Q: The surface this nanobody covers is a short helix rich in aromatic residues, its adjoining loop and a nearby strand, on an acyl-CoA thioesterase from Hyphomicrobiales.

Target: MTRPTFTVTRKIRFGHVDPAGIVYYPHYFDMFNGVVEDFFDDCVGASFQAMRSEFGVVTPLRNIEADFIAPCRIGDKLDLALTLVKVGRTSLRILIDGTVNGSPRLAAKLAIVFVSAGDGRAVEPPPSVQARLKELAAD

Starting binder: QVQLQESGGGLVQAGGSLRLSCAASGSLSSIDFVGWYRQAPGKQRELVAVISGVATMRADSVKGRFTISRDNAKNTVYLQMDSLRPEDTAVYYCNAVRLSNLRQEYWGQGTQVTVSS

Folding the sequences together gives this model.
């Protein structure tokens, strides 16, 4: 049972690539952040903005380790599949696997912490968010 | 205004280890990414590993064998290369990137790594 929790597709555009038409690696990190944001928006049902404004909670990245398997080129449609590995009390461990037409391009491990926007201490996410995350991880 | 100098290259037997150093003449605090590329004769330059804050990326071909790390006090980035193979033979280049409206890249001169069988 290893279906991804959430999948989005990013088209690789001129602004993502170097002169050889290959994705310039800093843009992958931006894409990882975007996938997590989309996951919270579209799958969890609680945007980063709503969590901050309504609950004072933000989601900094504690750690990311990524493996570059093969380059992505301009025009590619990069499928980014997010899998929840672990829902901690104040943290998440996430995998993101990137493929183009099923061919592996990258794999990333992310650790995210929920923290208070006011003082930066680790906190539990809002109860509805925690419940939803646990529901998604049990699948 | 960042100048990069690689060191630590040389000849090593297969299975051996080397540690490459990239020392910066200028603060790395304004640099978003520091990394290592390599280029073997007749091949395109390829990304080996990069580090930024709490994030790292590495080529899958070096996974489990190469580790990138950063010492801010010494203004230096390291590439620890273990379990070296002849196919790791290449010139290794340090690269630093500052993301801004005008993307700025800085490159070192390169250091040769030769892995004999």
């Amino acid at each position: 049972m290893t279906r991804p929790t959430f999948t989005v597709t990013r088209k690789i555009r001129f602004g993502h690539v170097d002169p050889a038409g290959i994705v310039y690696y800093p843009h992958y990190f931006d894409m990882f952040n975007g996938v997590v944001e989309d996951f919270f928006d579209d799958c969890v049902g609680a945007s980063f903005q709503a969590m901050r404004s309504e609950f004072g909670v933000v989601t900094p990245l504690r750690n990311i380790e990524a493996d570059f398997i093969a380059p992505c080129r301009i025009g590619d449609k990069l499928d980014l599949a997010l899998t929840l590995v672990k829902v901690g009390r104040t943290s998440l461990r996430i995998l993101i696997d990137g493929t183009v037409n099923g061919s592996p391009r990258l794999a990333a491990k992310l650790a995210i912490v929920f923290v208070s926007a006011g003082d930066g201490r680790a906190v539990e996410p809002p109860p509805s968010v925690q419940a939803r995350l646990k529901e998604l991880a049990a699948d | 205004q960042v100048q990069l100098q690689e060191s630590g290259g040389g000849l090593v037997q297969a299975g051996g280890s080397l540690r490459l150093s990239c020392a910066a003449s200028g603060s790395l605090s304004s640099i978003d990414f520091v990394g290592w590329y390599r280029q073997a004769p007749g091949k395109q330059r390829e990304l080996v590993a990069v580090i930024s804050g709490v994030a790292t990326m590495r080529a899958d071909s070096v996974k489990g064998r190469f580790t990138i790390s950063r010492d801010n006090a010494k203004n230096t980035v390291y590439l620890q290369m273990d379990s070296l193979r002849p196919e790791d033979t290449a010139v290794y280049y340090c690269n630093a990137v500052r993301l801004s409206n005008l993307r700025q890249e800085y490159w070192g001169q390169g250091t040769q790594v030769t892995v004999s069988s």

How do the two meet?

A: Every structure and outcome here comes from prediction, and none is a laboratory measurement. Numbering is sequential along each chain, with no antibody scheme.

Binder F33, Y37, L47 and V50 surround target Y25 on the helix, while CDR3 lies against target Y24 and P26. The binder's backbone from V54 to D60 pairs with the target strand at I64, A66 and F68, and binder R58 and K63 form salt bridges to target D67.

Q: What does E105->Q do in the binder's CDR3?

A: Predicted affinity is higher, and this becomes the running best. Like glutamate, glutamine rests against target Y24 and hydrogen-bonds to it, so a neutral group may simply suit the ring better. Elsewhere, binder L102 gains contact with target P26, while a few contacts fade, including binder R103 with Y24.

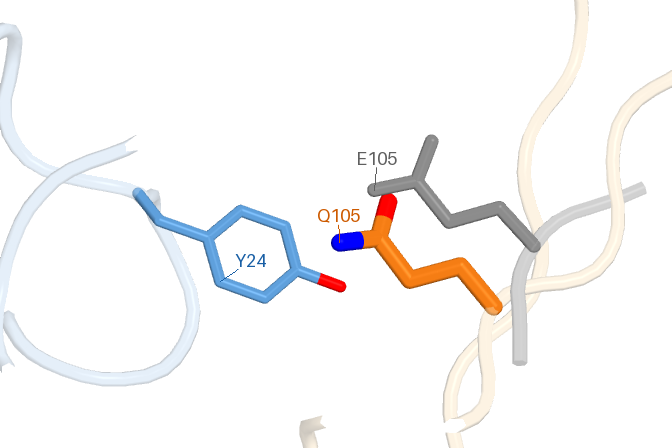
E105->Q beside target Y24, with the old side chain gray, the new one orange and the target blue. These views use one predicted model apiece and draw its polar contacts as dashes; the text goes by what most predictions agree on, which may be fewer bonds.

Q: And V50->I, in CDR2?

A: Computed binding goes down sharply, with no reliable placement of the binder. Valine sits against target Y25, and there is probably no room for an extra carbon. V50 stays.

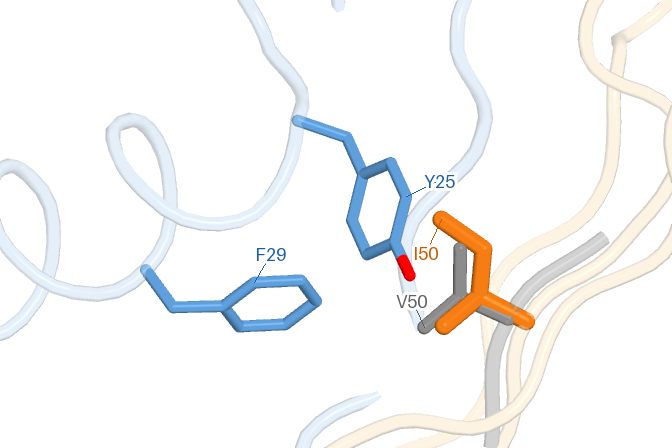
V50->I with target Y25 and F29.

Q: How does R58->N fare, further along CDR2?

A: It is predicted to bind far more weakly, and the binding position becomes uncertain. Arginine bonds through its backbone to target A66 and F68, and through its charge to D67. Neutral asparagine cannot form that salt bridge, a likely cause.

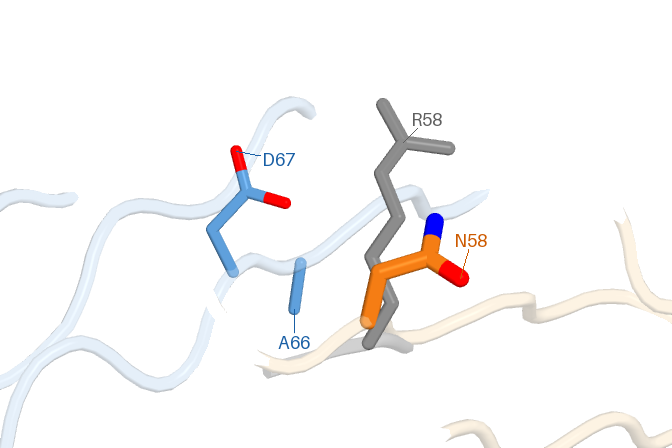
R58->N with target A66 and D67.

Q: What about F33->Y, in CDR1?

A: The modelled interface deteriorates severely, leaving no trustworthy arrangement to inspect. Phenylalanine nestles against target Y25, P26 and F29. The added hydroxyl may crowd this largely nonpolar patch or be buried without a partner.

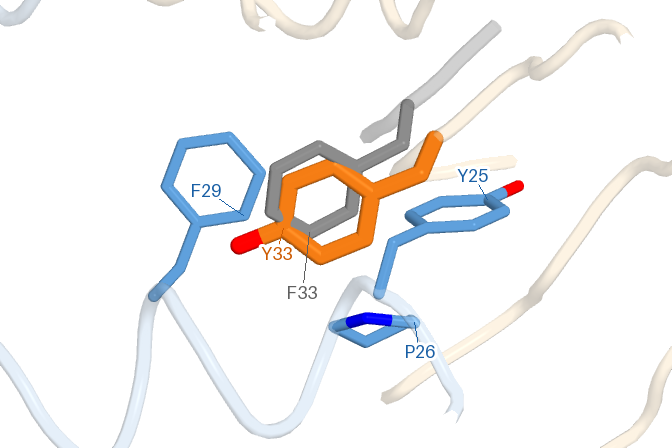
F33->Y with target Y25, P26 and F29.

Q: What happens with R58->F in the binder?

A: Predicted affinity is much lower, and no convincing complex emerges. Phenylalanine offers bulk but, like asparagine, no positive charge for target D67. Both results suggest that the salt bridge matters, and R58 is retained.

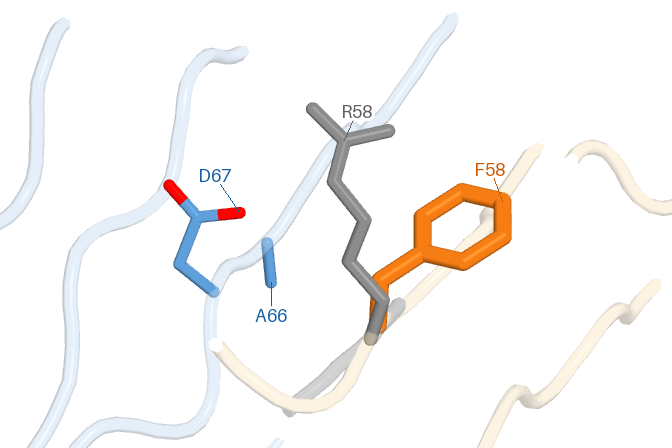
R58->F with target A66 and D67.

Q: Where does L102->S, in CDR3, lead?

A: Computed binding goes down. In the running best, leucine leans on target P26 and H27, whereas small, polar serine finds no lasting contact. A hydrogen bond from binder N95 to target Y25 also disappears, and packing regained elsewhere apparently does not compensate.

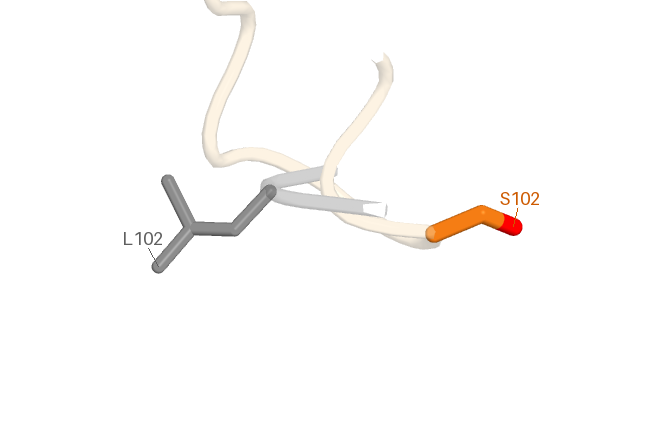
L102->S, with the old binder overlaid on the new pose.

Q: How does the binder take F33->E?

A: It is predicted to bind much more weakly, with no dependable docking position. The replacement removes the ring that meets target Y25, P26 and F29 and introduces a charge that is probably costly to bury there.

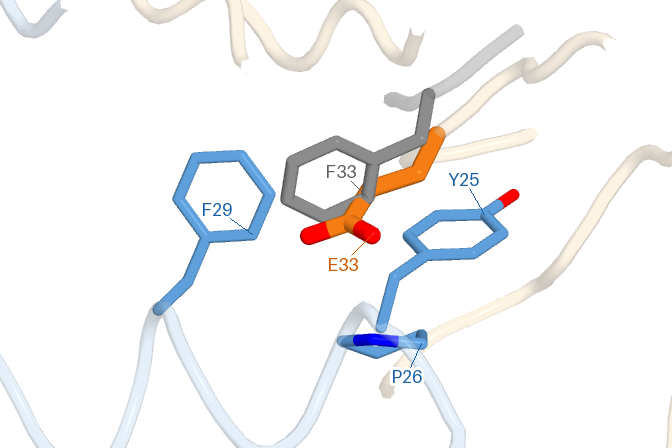
F33->E with target Y25, P26 and F29.

Q: And L102->Q in the binder?

A: The modelled interface deteriorates. Glutamine is closer to leucine in size, yet it also lets go of target P26 and H27, and binder N95 again loses its bond to target Y25. Length seems a poor substitute for nonpolar surface.

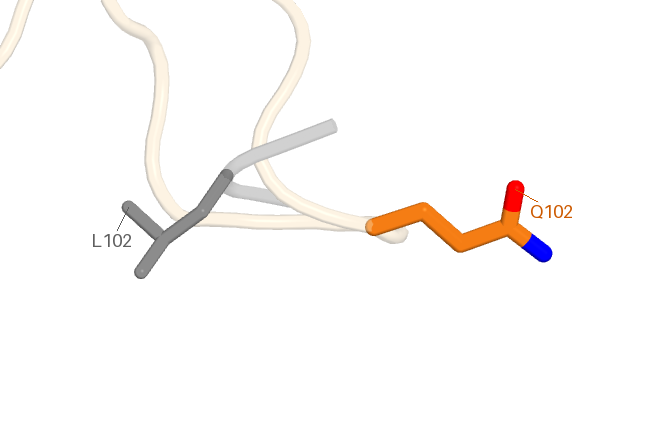
L102->Q, with the old binder superimposed on the new pose.

Q: What comes of F33->T in the binder?

A: Computed binding goes down steeply, and the binder cannot be placed with confidence. Threonine is probably too short to span target Y25, P26 and F29. All three replacements add polarity and alter shape, suggesting that this patch wants a plain, closely fitting ring.

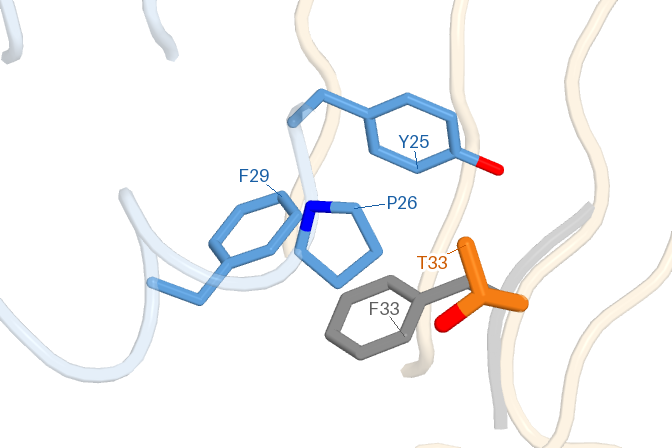
F33->T with target Y25, P26 and F29.

Q: The next step is A55->G, in CDR2. What is its effect?

A: Predicted affinity is lower. Alanine's methyl tucks against target F29 and I64, linking helix and strand, while glycine only grazes N63 and I64. Removing the methyl probably leaves a gap and may loosen the backbone.

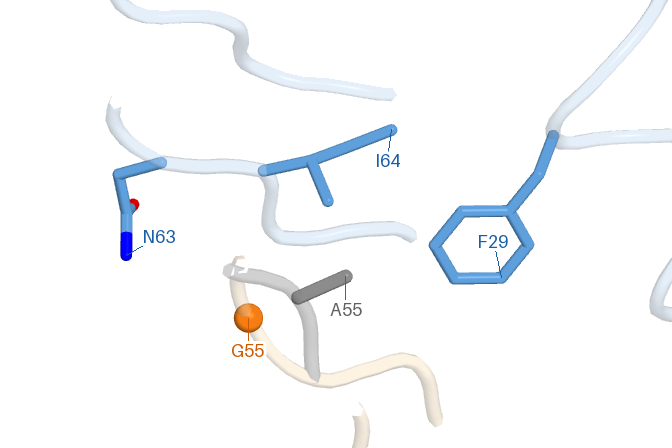
A55->G with target F29, N63 and I64.

Q: And next door, T56->L?

A: Computed binding is essentially unchanged, so the running best keeps threonine. Both residues make backbone hydrogen bonds with target I64 and A66. Those bonds need no particular side chain, which probably explains the tolerance.

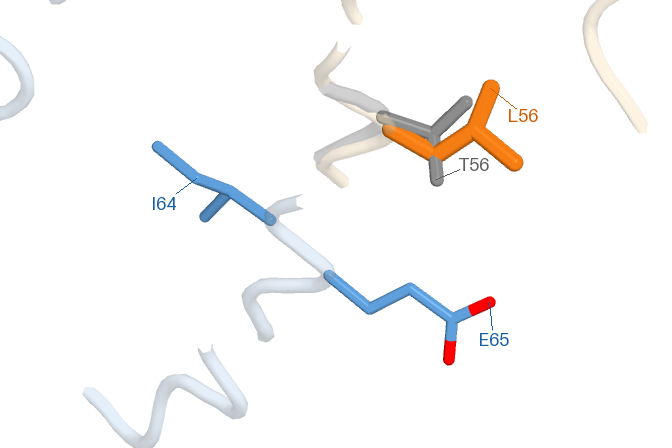
T56->L with target I64 and E65.

Q: What does L102->G do to the binder?

A: It is predicted to bind more weakly. With no side chain, glycine gives up the hold on target P26 and H27. Hydrogen bonds from binder N95 to target Y25 and from binder Q105 to target Y24 also go. Binder L99 picks up P26, evidently without making up the loss.

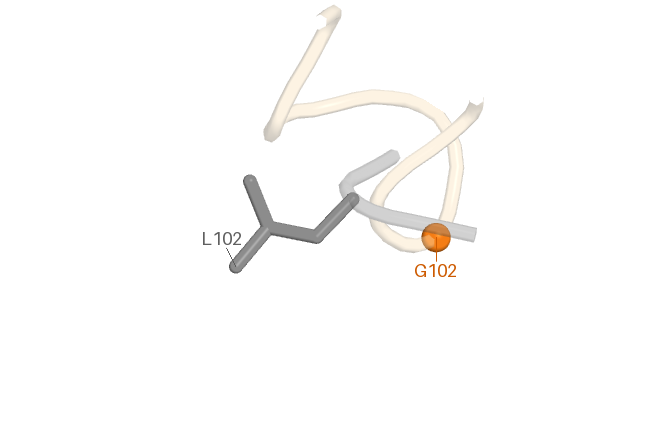
L102->G, with the old binder laid over the new pose.

Q: How about V97->A, also in CDR3?

A: The modelled interface improves, making this the running best. Valine touches target Y24 and P26, and alanine keeps only P26. Binder N95 now rests against Y24 and hydrogen-bonds to it, as binder Q105 loses its own bond. The smaller side chain may give Y24 room to settle toward N95.

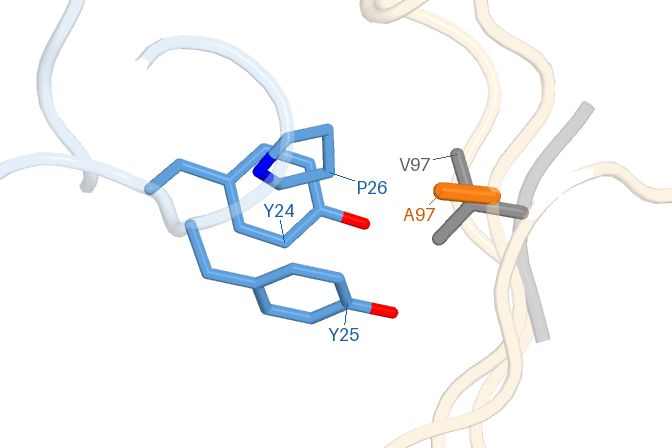
V97->A with target Y24, Y25 and P26.

Q: What follows from the neighbouring replacement, A96->M?

A: Computed binding goes up, and methionine joins the running best. Both residues merely brush target Y24. Binder L99 gains contact with target P26 as binder F33 loses it, and binder N95 stops packing against Y24. These shifts do not clearly explain the gain.

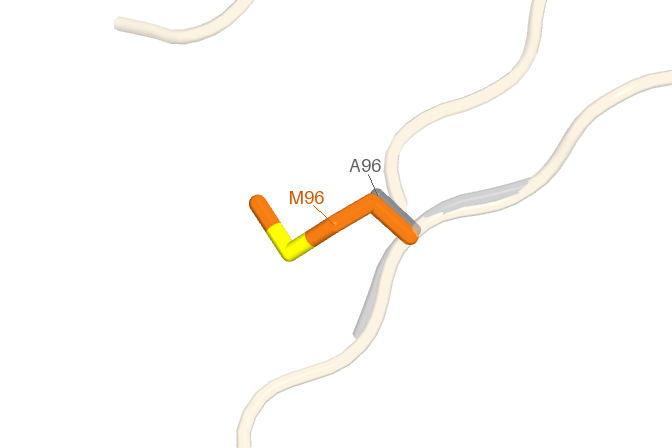
A close-up of A96->M in the binder.

Q: And L99->I, in the same loop?

A: Predicted affinity is lower, so leucine stays. It lies against target P26, whereas isoleucine only skims D30. The two are equal in size, so branching nearer the backbone probably spoils the fit.

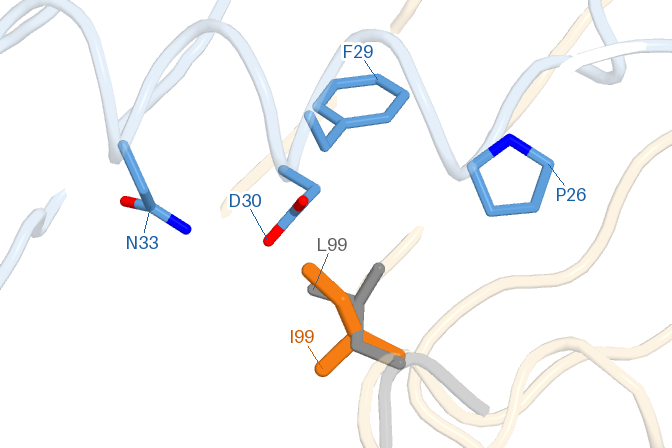
L99->I with target P26, F29, D30 and N33.

Q: Which design comes out best overall?

A: The one carrying E105->Q, V97->A and A96->M. It is predicted to bind far more tightly than the starting binder, with a confidently modelled interface.

Final binder: QVQLQESGGGLVQAGGSLRLSCAASGSLSSIDFVGWYRQAPGKQRELVAVISGVATMRADSVKGRFTISRDNAKNTVYLQMDSLRPEDTAVYYCNMARLSNLRQQYWGQGTQVTVSS

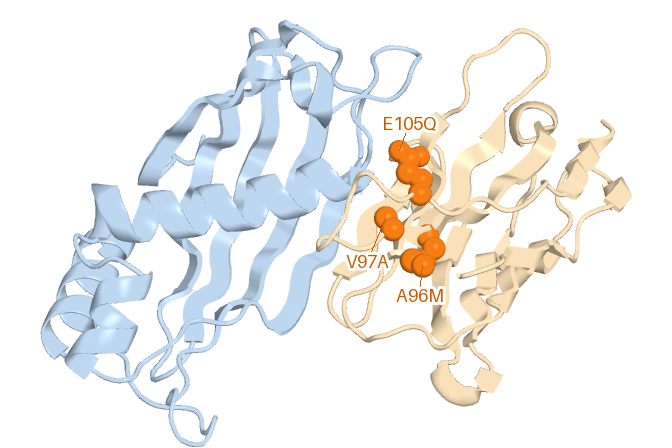
The final complex, with the target pale blue, the binder pale orange and the side chains from E105->Q, V97->A and A96->M as orange spheres.

Q: What does this target want from a binder?

A: At the helix, the predictions favor closely fitted nonpolar side chains: binder F33 and V50 against target Y25 and F29, and leucines at binder 99 and 102 over target P26. Binder Y37, L47 and M57 add packing, though no step tests them.

Along the strand, they favor backbone pairing, supported by a methyl at binder 55 and arginine at binder 58 facing target D67. Binder 56 accepts either threonine or leucine.

Near target Y24, they favor neutral glutamine at binder 105 and small alanine at 97, with binder N95 hydrogen-bonding to target Y24 and Y25. Methionine is preferred at binder 96, for unclear reasons.

They disfavor polar replacements at binder 33 and 102, glycine at 55 or 102, extra bulk at 50, altered branching at 99 and loss of the positive charge at 58.